An arginine sits on a loop beside an exposed beta strand, offering a binder a positive charge, hydrogen-bond donors and a long flank to lean against. It belongs to our target, a bacterial gamma-butyrobetaine hydroxylase-like N-terminal domain-containing protein.

Here is the target sequence: MIEPLQIVEESERELSIGWSDGTETSYTAAELRRACPCAGCIDEWTGKKILDEAQVPDDLTIKHTSIVGRYALNFHFSDGHDTGIFSFNFLRELK

And here is the starting design, an 88-residue minibinder: RKLIFMFFLDDGEWGAIEISENYILIEANGEPEQLSIDASAEEIIEVAEKLMSPDLRRALAETIRNNGLQMGFSEDEVEILVKALQNQ

Folding the sequences together gives this model.
């Protein structure tokens, strides 16, 4: 299983992850927010996106990053949204 | 700028160390303890030994040693954290 070894929040808007296989992926806060998989952002019945991505500002920030169990990260975004569970596989698939 | 180092052992134990301008956070298996950015090496050792197995501390120390300079730590900062995790 490929797992994160380090996370660098270069700024409040930019984050990179170093993975156990030696690869690195980078994300903006806005990118992560637009991709949020939670039930408020994606309709749990249809799988279609509820979130209007145009409403997510490009200068959105991450206030806090948490590790969820052994399988995911949670981000607290500056718009107050904090309900997304971003599995390690999901984060890698975004790239 | 915030840096988070983590490691997930095969036996199910995992832990992380988060370093920011304002605090140090040490976490194992979801149980965090926050320290002042001014925390002494002795305070860091005490918390790490309380929360983490020797295997986890070694794995995190190795991760920090291998990547800390690339992430902007000074050589002295890397050595302090590594020695604290290994109780040296």
């Amino acid at each position: 299983m490929i797992e994160p070894l380090q996370i660098v929040e270069e700024s409040e808007r930019e984050l990179s992850i170093g993975w156990s296989d030696g690869t690195e992926t980078s994300y903006t806060a806005a990118e992560l927010r637009r991709a949020c998989p939670c039930a408020g952002c994606i309709d749990e019945w249809t799988g279609k996106k509820i979130l209007d991505e145009a409403q997510v500002p490009d200068d959105l920030t991450i206030k806090h990053t948490s590790i969820v169990g052994r399988y995911a990260l949670n981000f607290h975004f500056s718009d107050g949204h904090d309900t997304g569970i971003f599995s390690f596989n999901f984060l890698r698939e975004l790239k | 700028r915030k840096l988070i180092f983590m490691f997930f052992l095969d036996d199910g134990e995992w832990g992380a160390i988060e370093i920011s301008e304002n605090y140090i956070l040490i976490e194992a298996n979801g149980e965090p303890e926050q320290l002042s950015i001014d925390a002494s090496a002795e305070e860091i050792i005490e918390v790490a030994e309380k929360l983490m197995s020797p295997d986890l501390r070694r794995a995190l120390a190795e991760t920090i040693r291998n990547n800390g300079l690339q992430m902007g730590f000074s050589e002295d900062e890397v050595e302090i954290l590594v020695k604290a995790l290994q109780n040296q």

Every structure and outcome here is computed, so statements about binding describe the predicted quality of an interface, untested by experiment.

The binder's first strand pairs with the target's strand through backbone hydrogen bonds to Leu5, Ile7 and Glu9. Binder Phe8 and Trp14 both lie against that arginine, target Arg70. Each mutant is made from, and compared with, the best design so far, which we call the working design.

We begin with isoleucine in place of Phe8 and glutamate in place of Ile80. Predicted binding is stronger, and both mutations enter the working design. Ile8 still touches target Glu3 and Arg70 but gives up Pro4, Ile67 and Phe88, while binder Met6 shifts toward target Arg70 and Phe88. Position 80, in the third helix, has no lasting target contact either way. This pair alone cannot tell us which mutation helps.

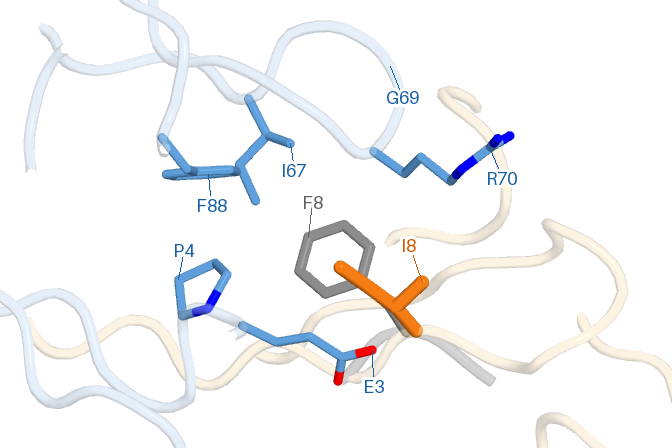
Isoleucine in place of Phe8, with the old side chain gray, the new one orange, and target Glu3, Pro4, Ile67, Arg70 and Phe88 blue. Dashes in these pictures mark polar contacts in a single prediction; only those that persist from model to model count as bonds in the text.

Next come leucine in place of Ile4 and glutamine in place of Gly12. Predicted binding is much weaker. Leu4 keeps the backbone bond to target Ile7 and also reaches Ile67, while Gln12 loses glycine's faint contact with target Arg70. These contacts explain little, though glycine may allow a backbone shape that glutamine resists.

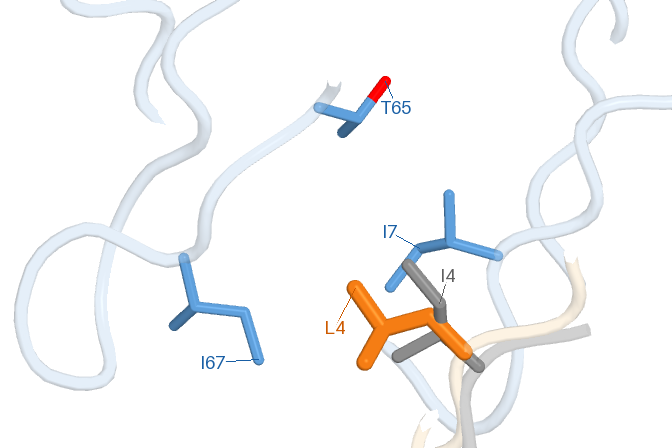
Leucine in place of Ile4, with target Ile7, Thr65 and Ile67.

With histidine in place of Arg1 and isoleucine in place of Trp14, predicted binding weakens sharply. His1 loses the salt bridge to target Glu10. Trp14 had covered target Ile67, Gly69 and Arg70 and hydrogen-bonded to the Gly69 backbone, whereas Ile14 reaches only Arg70. Either loss could matter.

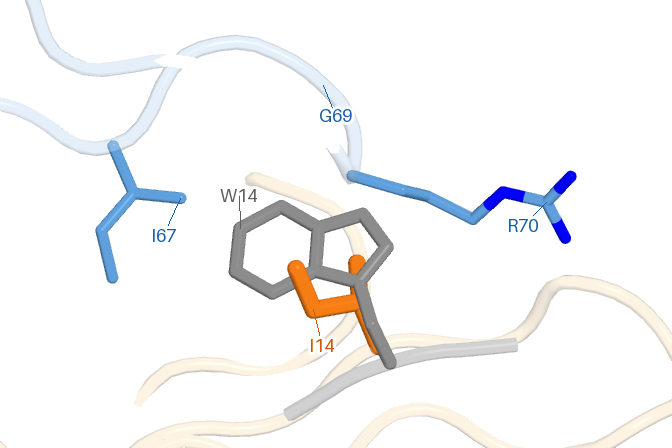
Isoleucine in place of Trp14, with target Ile67, Gly69 and Arg70.

Now take isoleucine in place of both Met6 and Glu27. Predicted binding is weaker. Ile6 still meets target Ile67 and Phe88 but trades Arg70 for Ile7, and position 27 only grazes target Ile67 before and after. Flexible methionine may fit this hydrophobic patch better than a branched side chain, but the mutations are not separated.

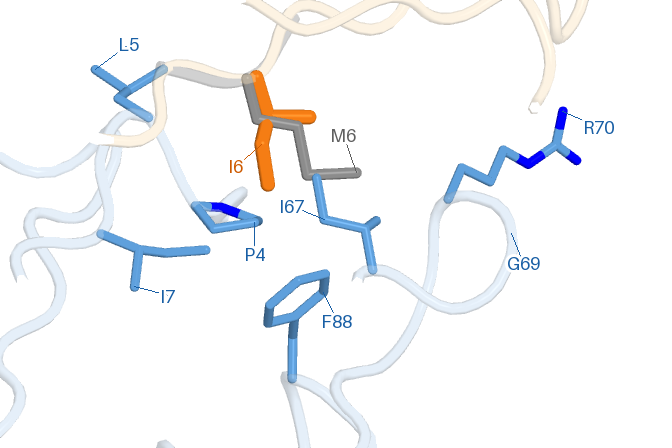
Isoleucine in place of Met6, with target Leu5, Ile7, Ile67, Arg70 and Phe88.

Tryptophan in place of both Leu3 and Ile4 gives far weaker predicted binding. The original side chains rest against target Val8 and Ile7, respectively, and the mutant cannot be placed reliably on the target. Such large rings may crowd the paired strands.

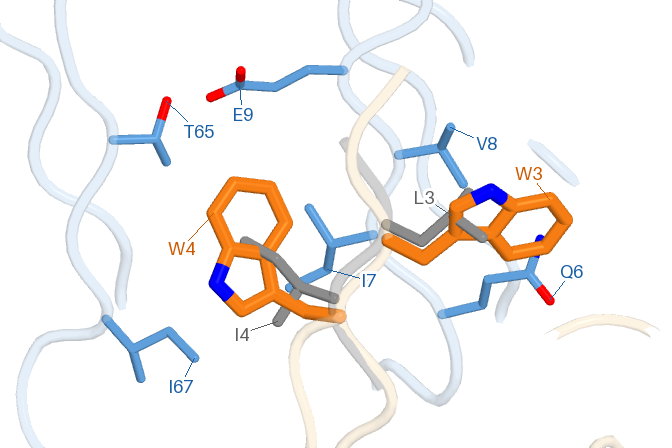
Tryptophan in place of Leu3 and Ile4, with target Gln6, Ile7, Val8, Glu9, Thr65 and Ile67.

What about phenylalanine in place of Lys2? Predicted binding is much weaker. The backbone still pairs with target Glu9 and the ring reaches Thr65, but lysine's salt bridge to Glu9 is gone, and binder Arg1 leaves target Val8. The lost charge, the added bulk or both may be responsible.

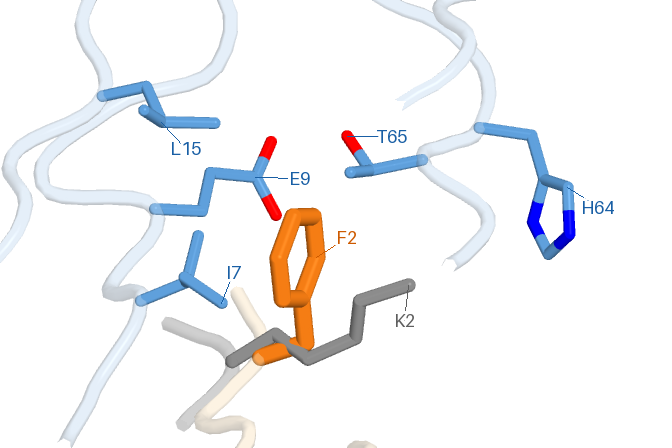
Phenylalanine in place of Lys2, with target Ile7, Glu9, His64 and Thr65.

The next mutant has tyrosine in place of Phe5 and leucine in place of Ala16, and its predicted binding is far weaker. Tyr5 lies against target Gln6 as phenylalanine did. Leu16 makes fuller contact with target Ile67, while binder Met6 loses target Arg70. Crowding is possible, but the contacts give no clear cause.

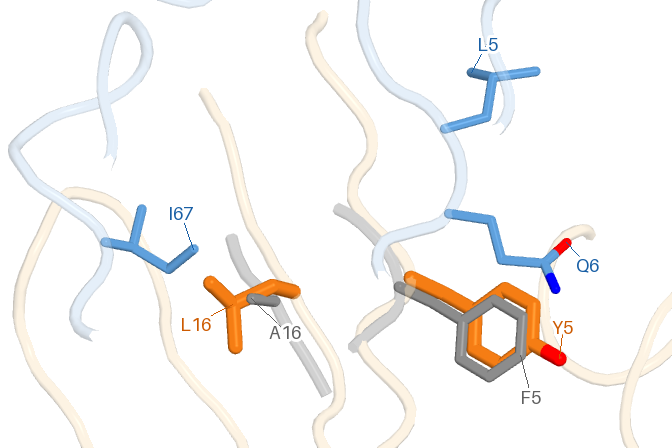
Tyrosine in place of Phe5 and leucine in place of Ala16, with target Leu5, Gln6 and Ile67.

Lysine in place of Glu62 leaves predicted binding about the same, and we do not keep it. Neither side chain engages the target from this spot on the second helix, which probably explains why reversing the charge matters so little.

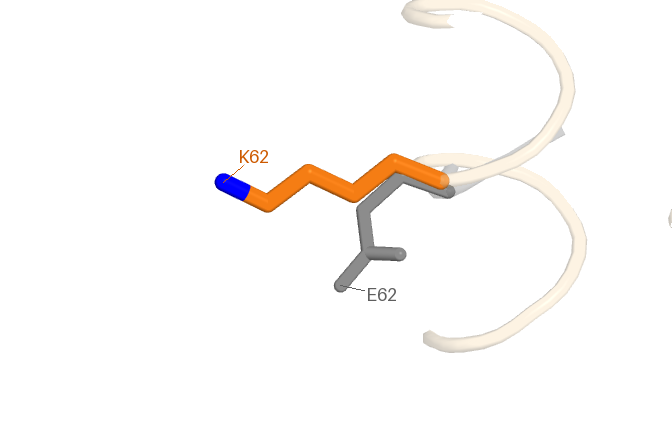
Lysine in place of Glu62, with no target residue near enough to show.

Now we take isoleucine in place of Trp14 by itself. Predicted binding is much weaker, so this mutation does harm even with Arg1 intact. Contact with target Ile67 and Gly69 disappears, along with the hydrogen bond to the Gly69 backbone, leaving only Arg70. The likely lesson is that the broad indole ring spans this loop as a small aliphatic side chain cannot.

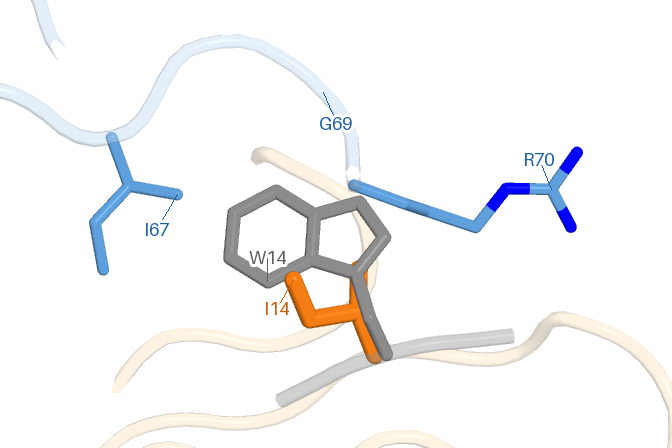
Isoleucine in place of Trp14 alone, with target Ile67, Gly69 and Arg70.

Phenylalanine in place of Arg1, together with isoleucine in place of Phe5, weakens predicted binding. Phe1 still touches target Val8 but cannot form the salt bridge with Glu10. Ile5 only brushes target Leu5 and Gln6, where the old ring lay against Gln6. Either change could carry the cost.

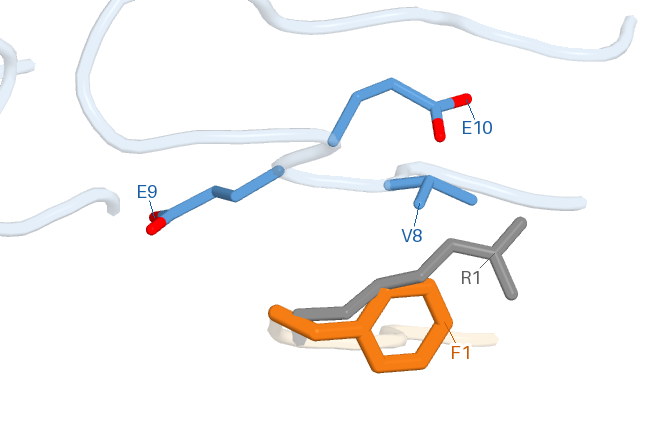
Phenylalanine in place of Arg1, with target Val8, Glu9 and Glu10.

Next is phenylalanine in place of Ile8, restoring the original residue. Predicted binding is stronger, and this becomes the working design. The ring adds target Pro4 to its contacts with Glu3 and Arg70, and the backbones of binder Leu9, Gly12 and Glu13 gain hydrogen bonds to that arginine. Phenylalanine plausibly helps seat this turn around it.

Notice that we now differ from the start only by glutamate in place of Ile80. That mutation therefore earns the credit for the first gain, although no direct target contact explains it.

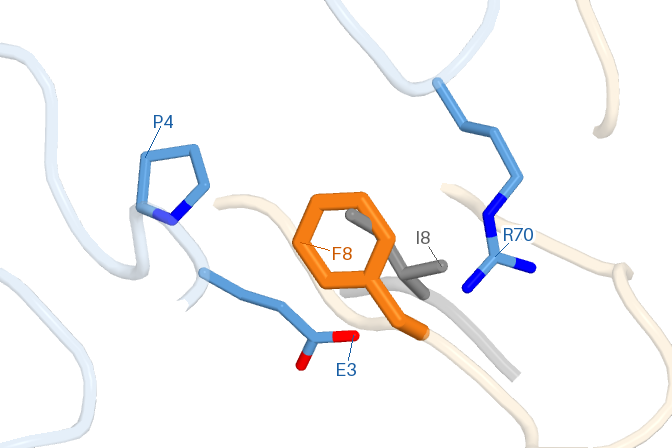
Phenylalanine in place of Ile8, with target Glu3, Pro4 and Arg70.

With valine in place of Ile26, predicted binding is essentially unchanged. Neither residue on this third strand holds a target contact. A hydrogen bond appears between binder Gln70 and target Gln6 without evident benefit, and Ile26 stays.

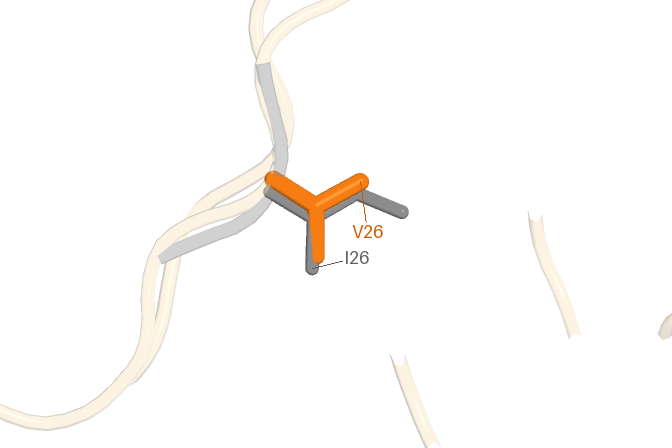
Valine in place of Ile26, with no target residue near enough to show.

Glutamate in place of Lys83 makes no appreciable difference to predicted binding and is set aside. Like position 80, this third-helix site has no lasting target contact, so adding negative charge to that helix is no general recipe.

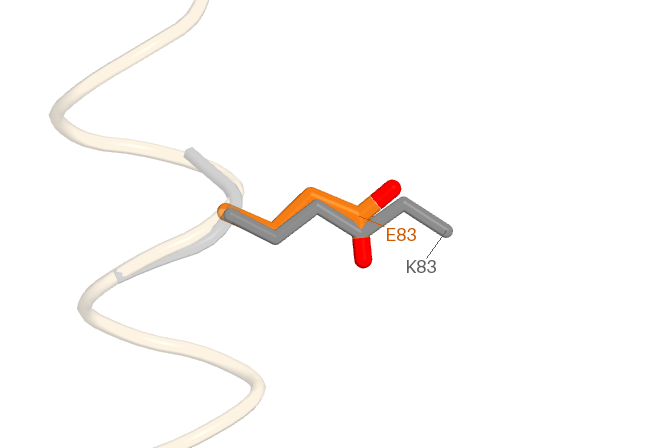
Glutamate in place of Lys83, with no target residue close by.

Consider leucine in place of Lys2. Predicted binding holds about level, and we keep lysine. Leu2 preserves the backbone pairing with target Glu9 but loses a hydrogen bond to the Thr65 backbone, and binder Leu9 and Glu13 lose theirs to target Arg70. So this working design, whose Lys2 has no salt bridge, does not need the charge. Phenylalanine's earlier cost may reflect its bulk or the different design it entered.

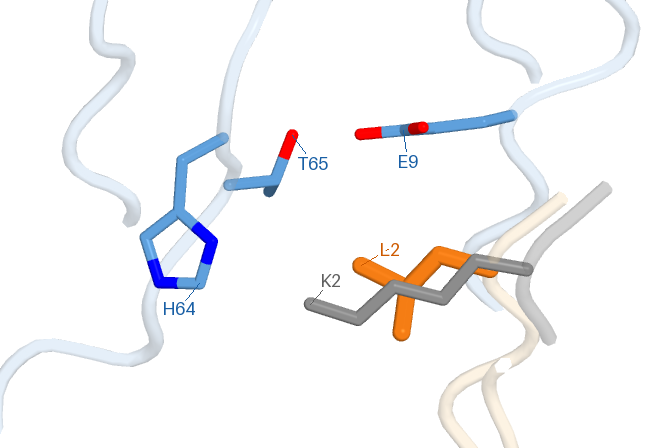
Leucine in place of Lys2, with target Glu9, His64 and Thr65.

Isoleucine in place of Val78 yields much the same predicted binding. This conservative change in the third helix neither makes nor removes a stable target contact, and it is not carried forward.

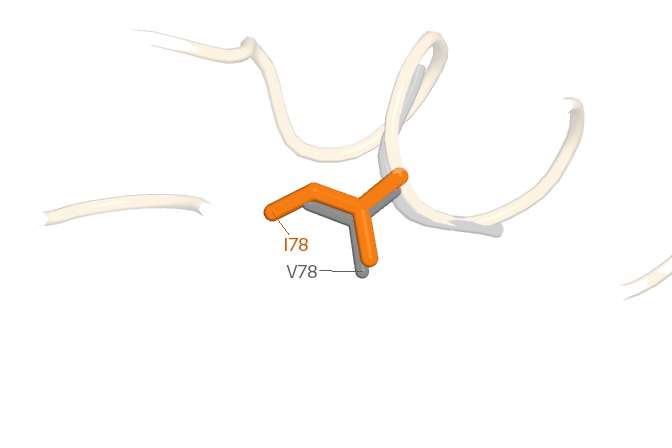
Isoleucine in place of Val78, with no target residue close by.

Now put aspartate in place of Phe8. Predicted binding becomes far weaker. Asp8 forms a salt bridge with target Arg70, but it also brings negative charge close to target Glu3 and gives up the ring's packing, including that against Pro4. Binder Glu13 loses its backbone bond to the arginine too. Repulsion and lost surface apparently outweigh the new charge pair.

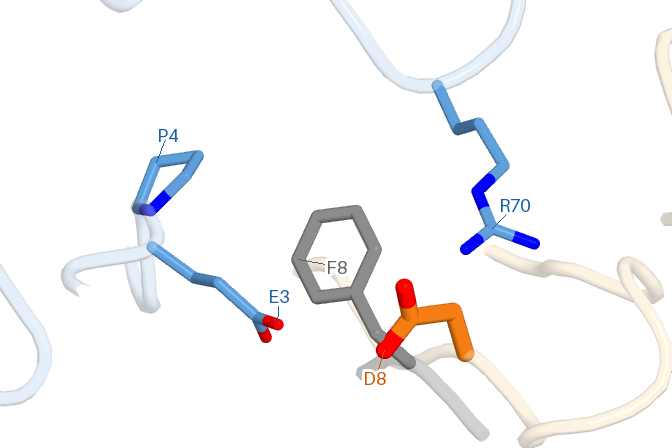
Aspartate in place of Phe8, with target Glu3, Pro4 and Arg70.

For valine in place of Phe5, predicted binding is about the same, and Phe5 stays. Valine only skims target Leu5 and Gln6, but binder Leu3 and Gln70 pick up contacts with target Gln6, perhaps compensating. The ring seems dispensable, which suggests, without proving, that losing Arg1 was the trouble in the earlier mutant carrying Phe1 and Ile5.

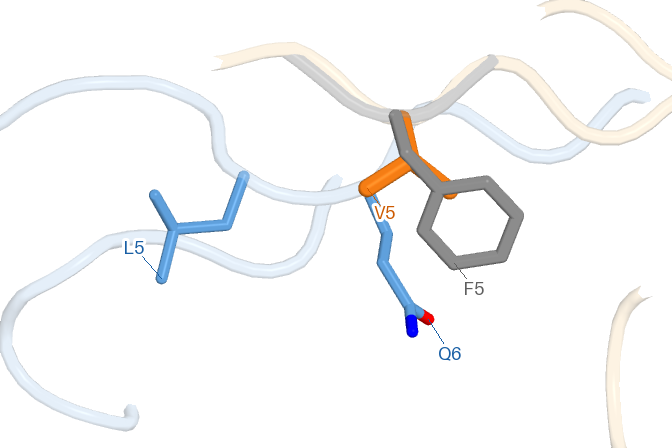
Valine in place of Phe5, with target Leu5 and Gln6.

Valine in place of Glu31 and phenylalanine in place of Leu60 together leave predicted binding roughly where it was. Neither position engages the target before or after. Binder Ile4 gains contact with target Ile67 to no clear effect, and neither mutation is kept.

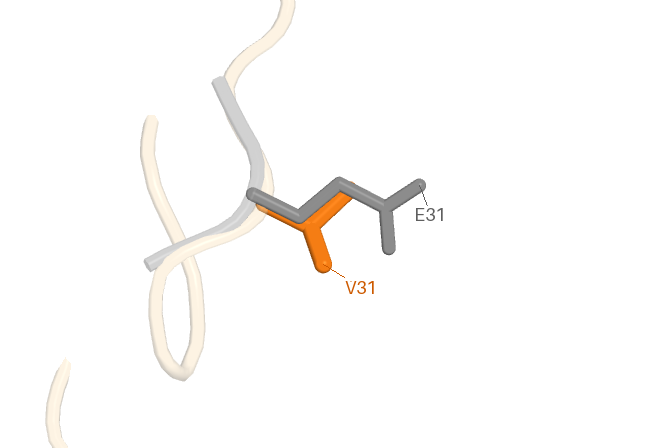
Valine in place of Glu31, with no target residue near enough to show.

Take leucine in place of Ile4 with tryptophan in place of Met6. Predicted binding is much weaker. Ile4 had met target Ile7, and Met6 had nestled against target Ile67 and Phe88, but the mutant has no trustworthy bound arrangement. Tryptophan may overfill that space, although Leu4 also appeared in an earlier mutant that fared badly.

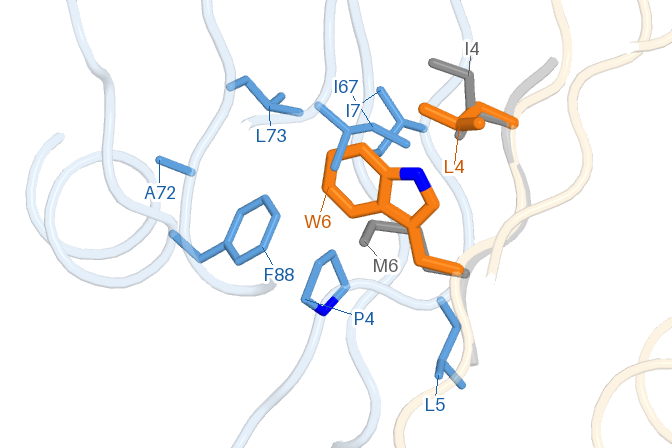
Leucine in place of Ile4 and tryptophan in place of Met6, laid onto the working design's pose, with target Leu5, Ile7, Ile67 and Phe88.

The best design overall is thus the starting sequence with glutamate in place of Ile80, and its predicted binding is far stronger than the start's, with a confidently modelled interface.

Here is its sequence: RKLIFMFFLDDGEWGAIEISENYILIEANGEPEQLSIDASAEEIIEVAEKLMSPDLRRALAETIRNNGLQMGFSEDEVEELVKALQNQ

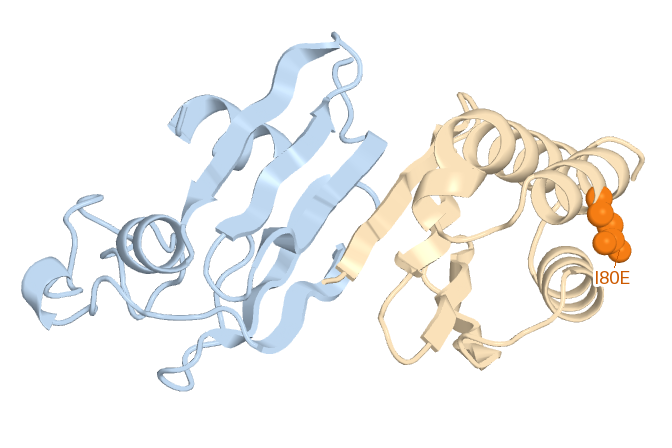
The final complex, with the target pale blue, the binder pale orange, and glutamate in place of Ile80 as orange spheres.

So what does this target want? The predictions favor a binder strand whose positions 2, 4 and 6 pair with the backbones of target Glu9, Ile7 and Leu5. They favor moderately sized hydrophobic side chains along it, with Ile4 against target Ile7 and Met6 against target Ile67 and Phe88, and probably Arg1 to meet target Glu10. The clearest preferences surround target Arg70: phenylalanine at binder position 8, tryptophan at 14, and a turn between them that offers backbone hydrogen bonds.

The predictions disfavor aspartate at 8, isoleucine at 8 or 14 and, less certainly, bulky rings at 2, 3, 4 and 6 or the replacement of Gly12. Leucine at 2 and valine at 5 are tolerated. Most mutations away from the interface change little, but Glu80 is favored, for a reason the contacts do not reveal.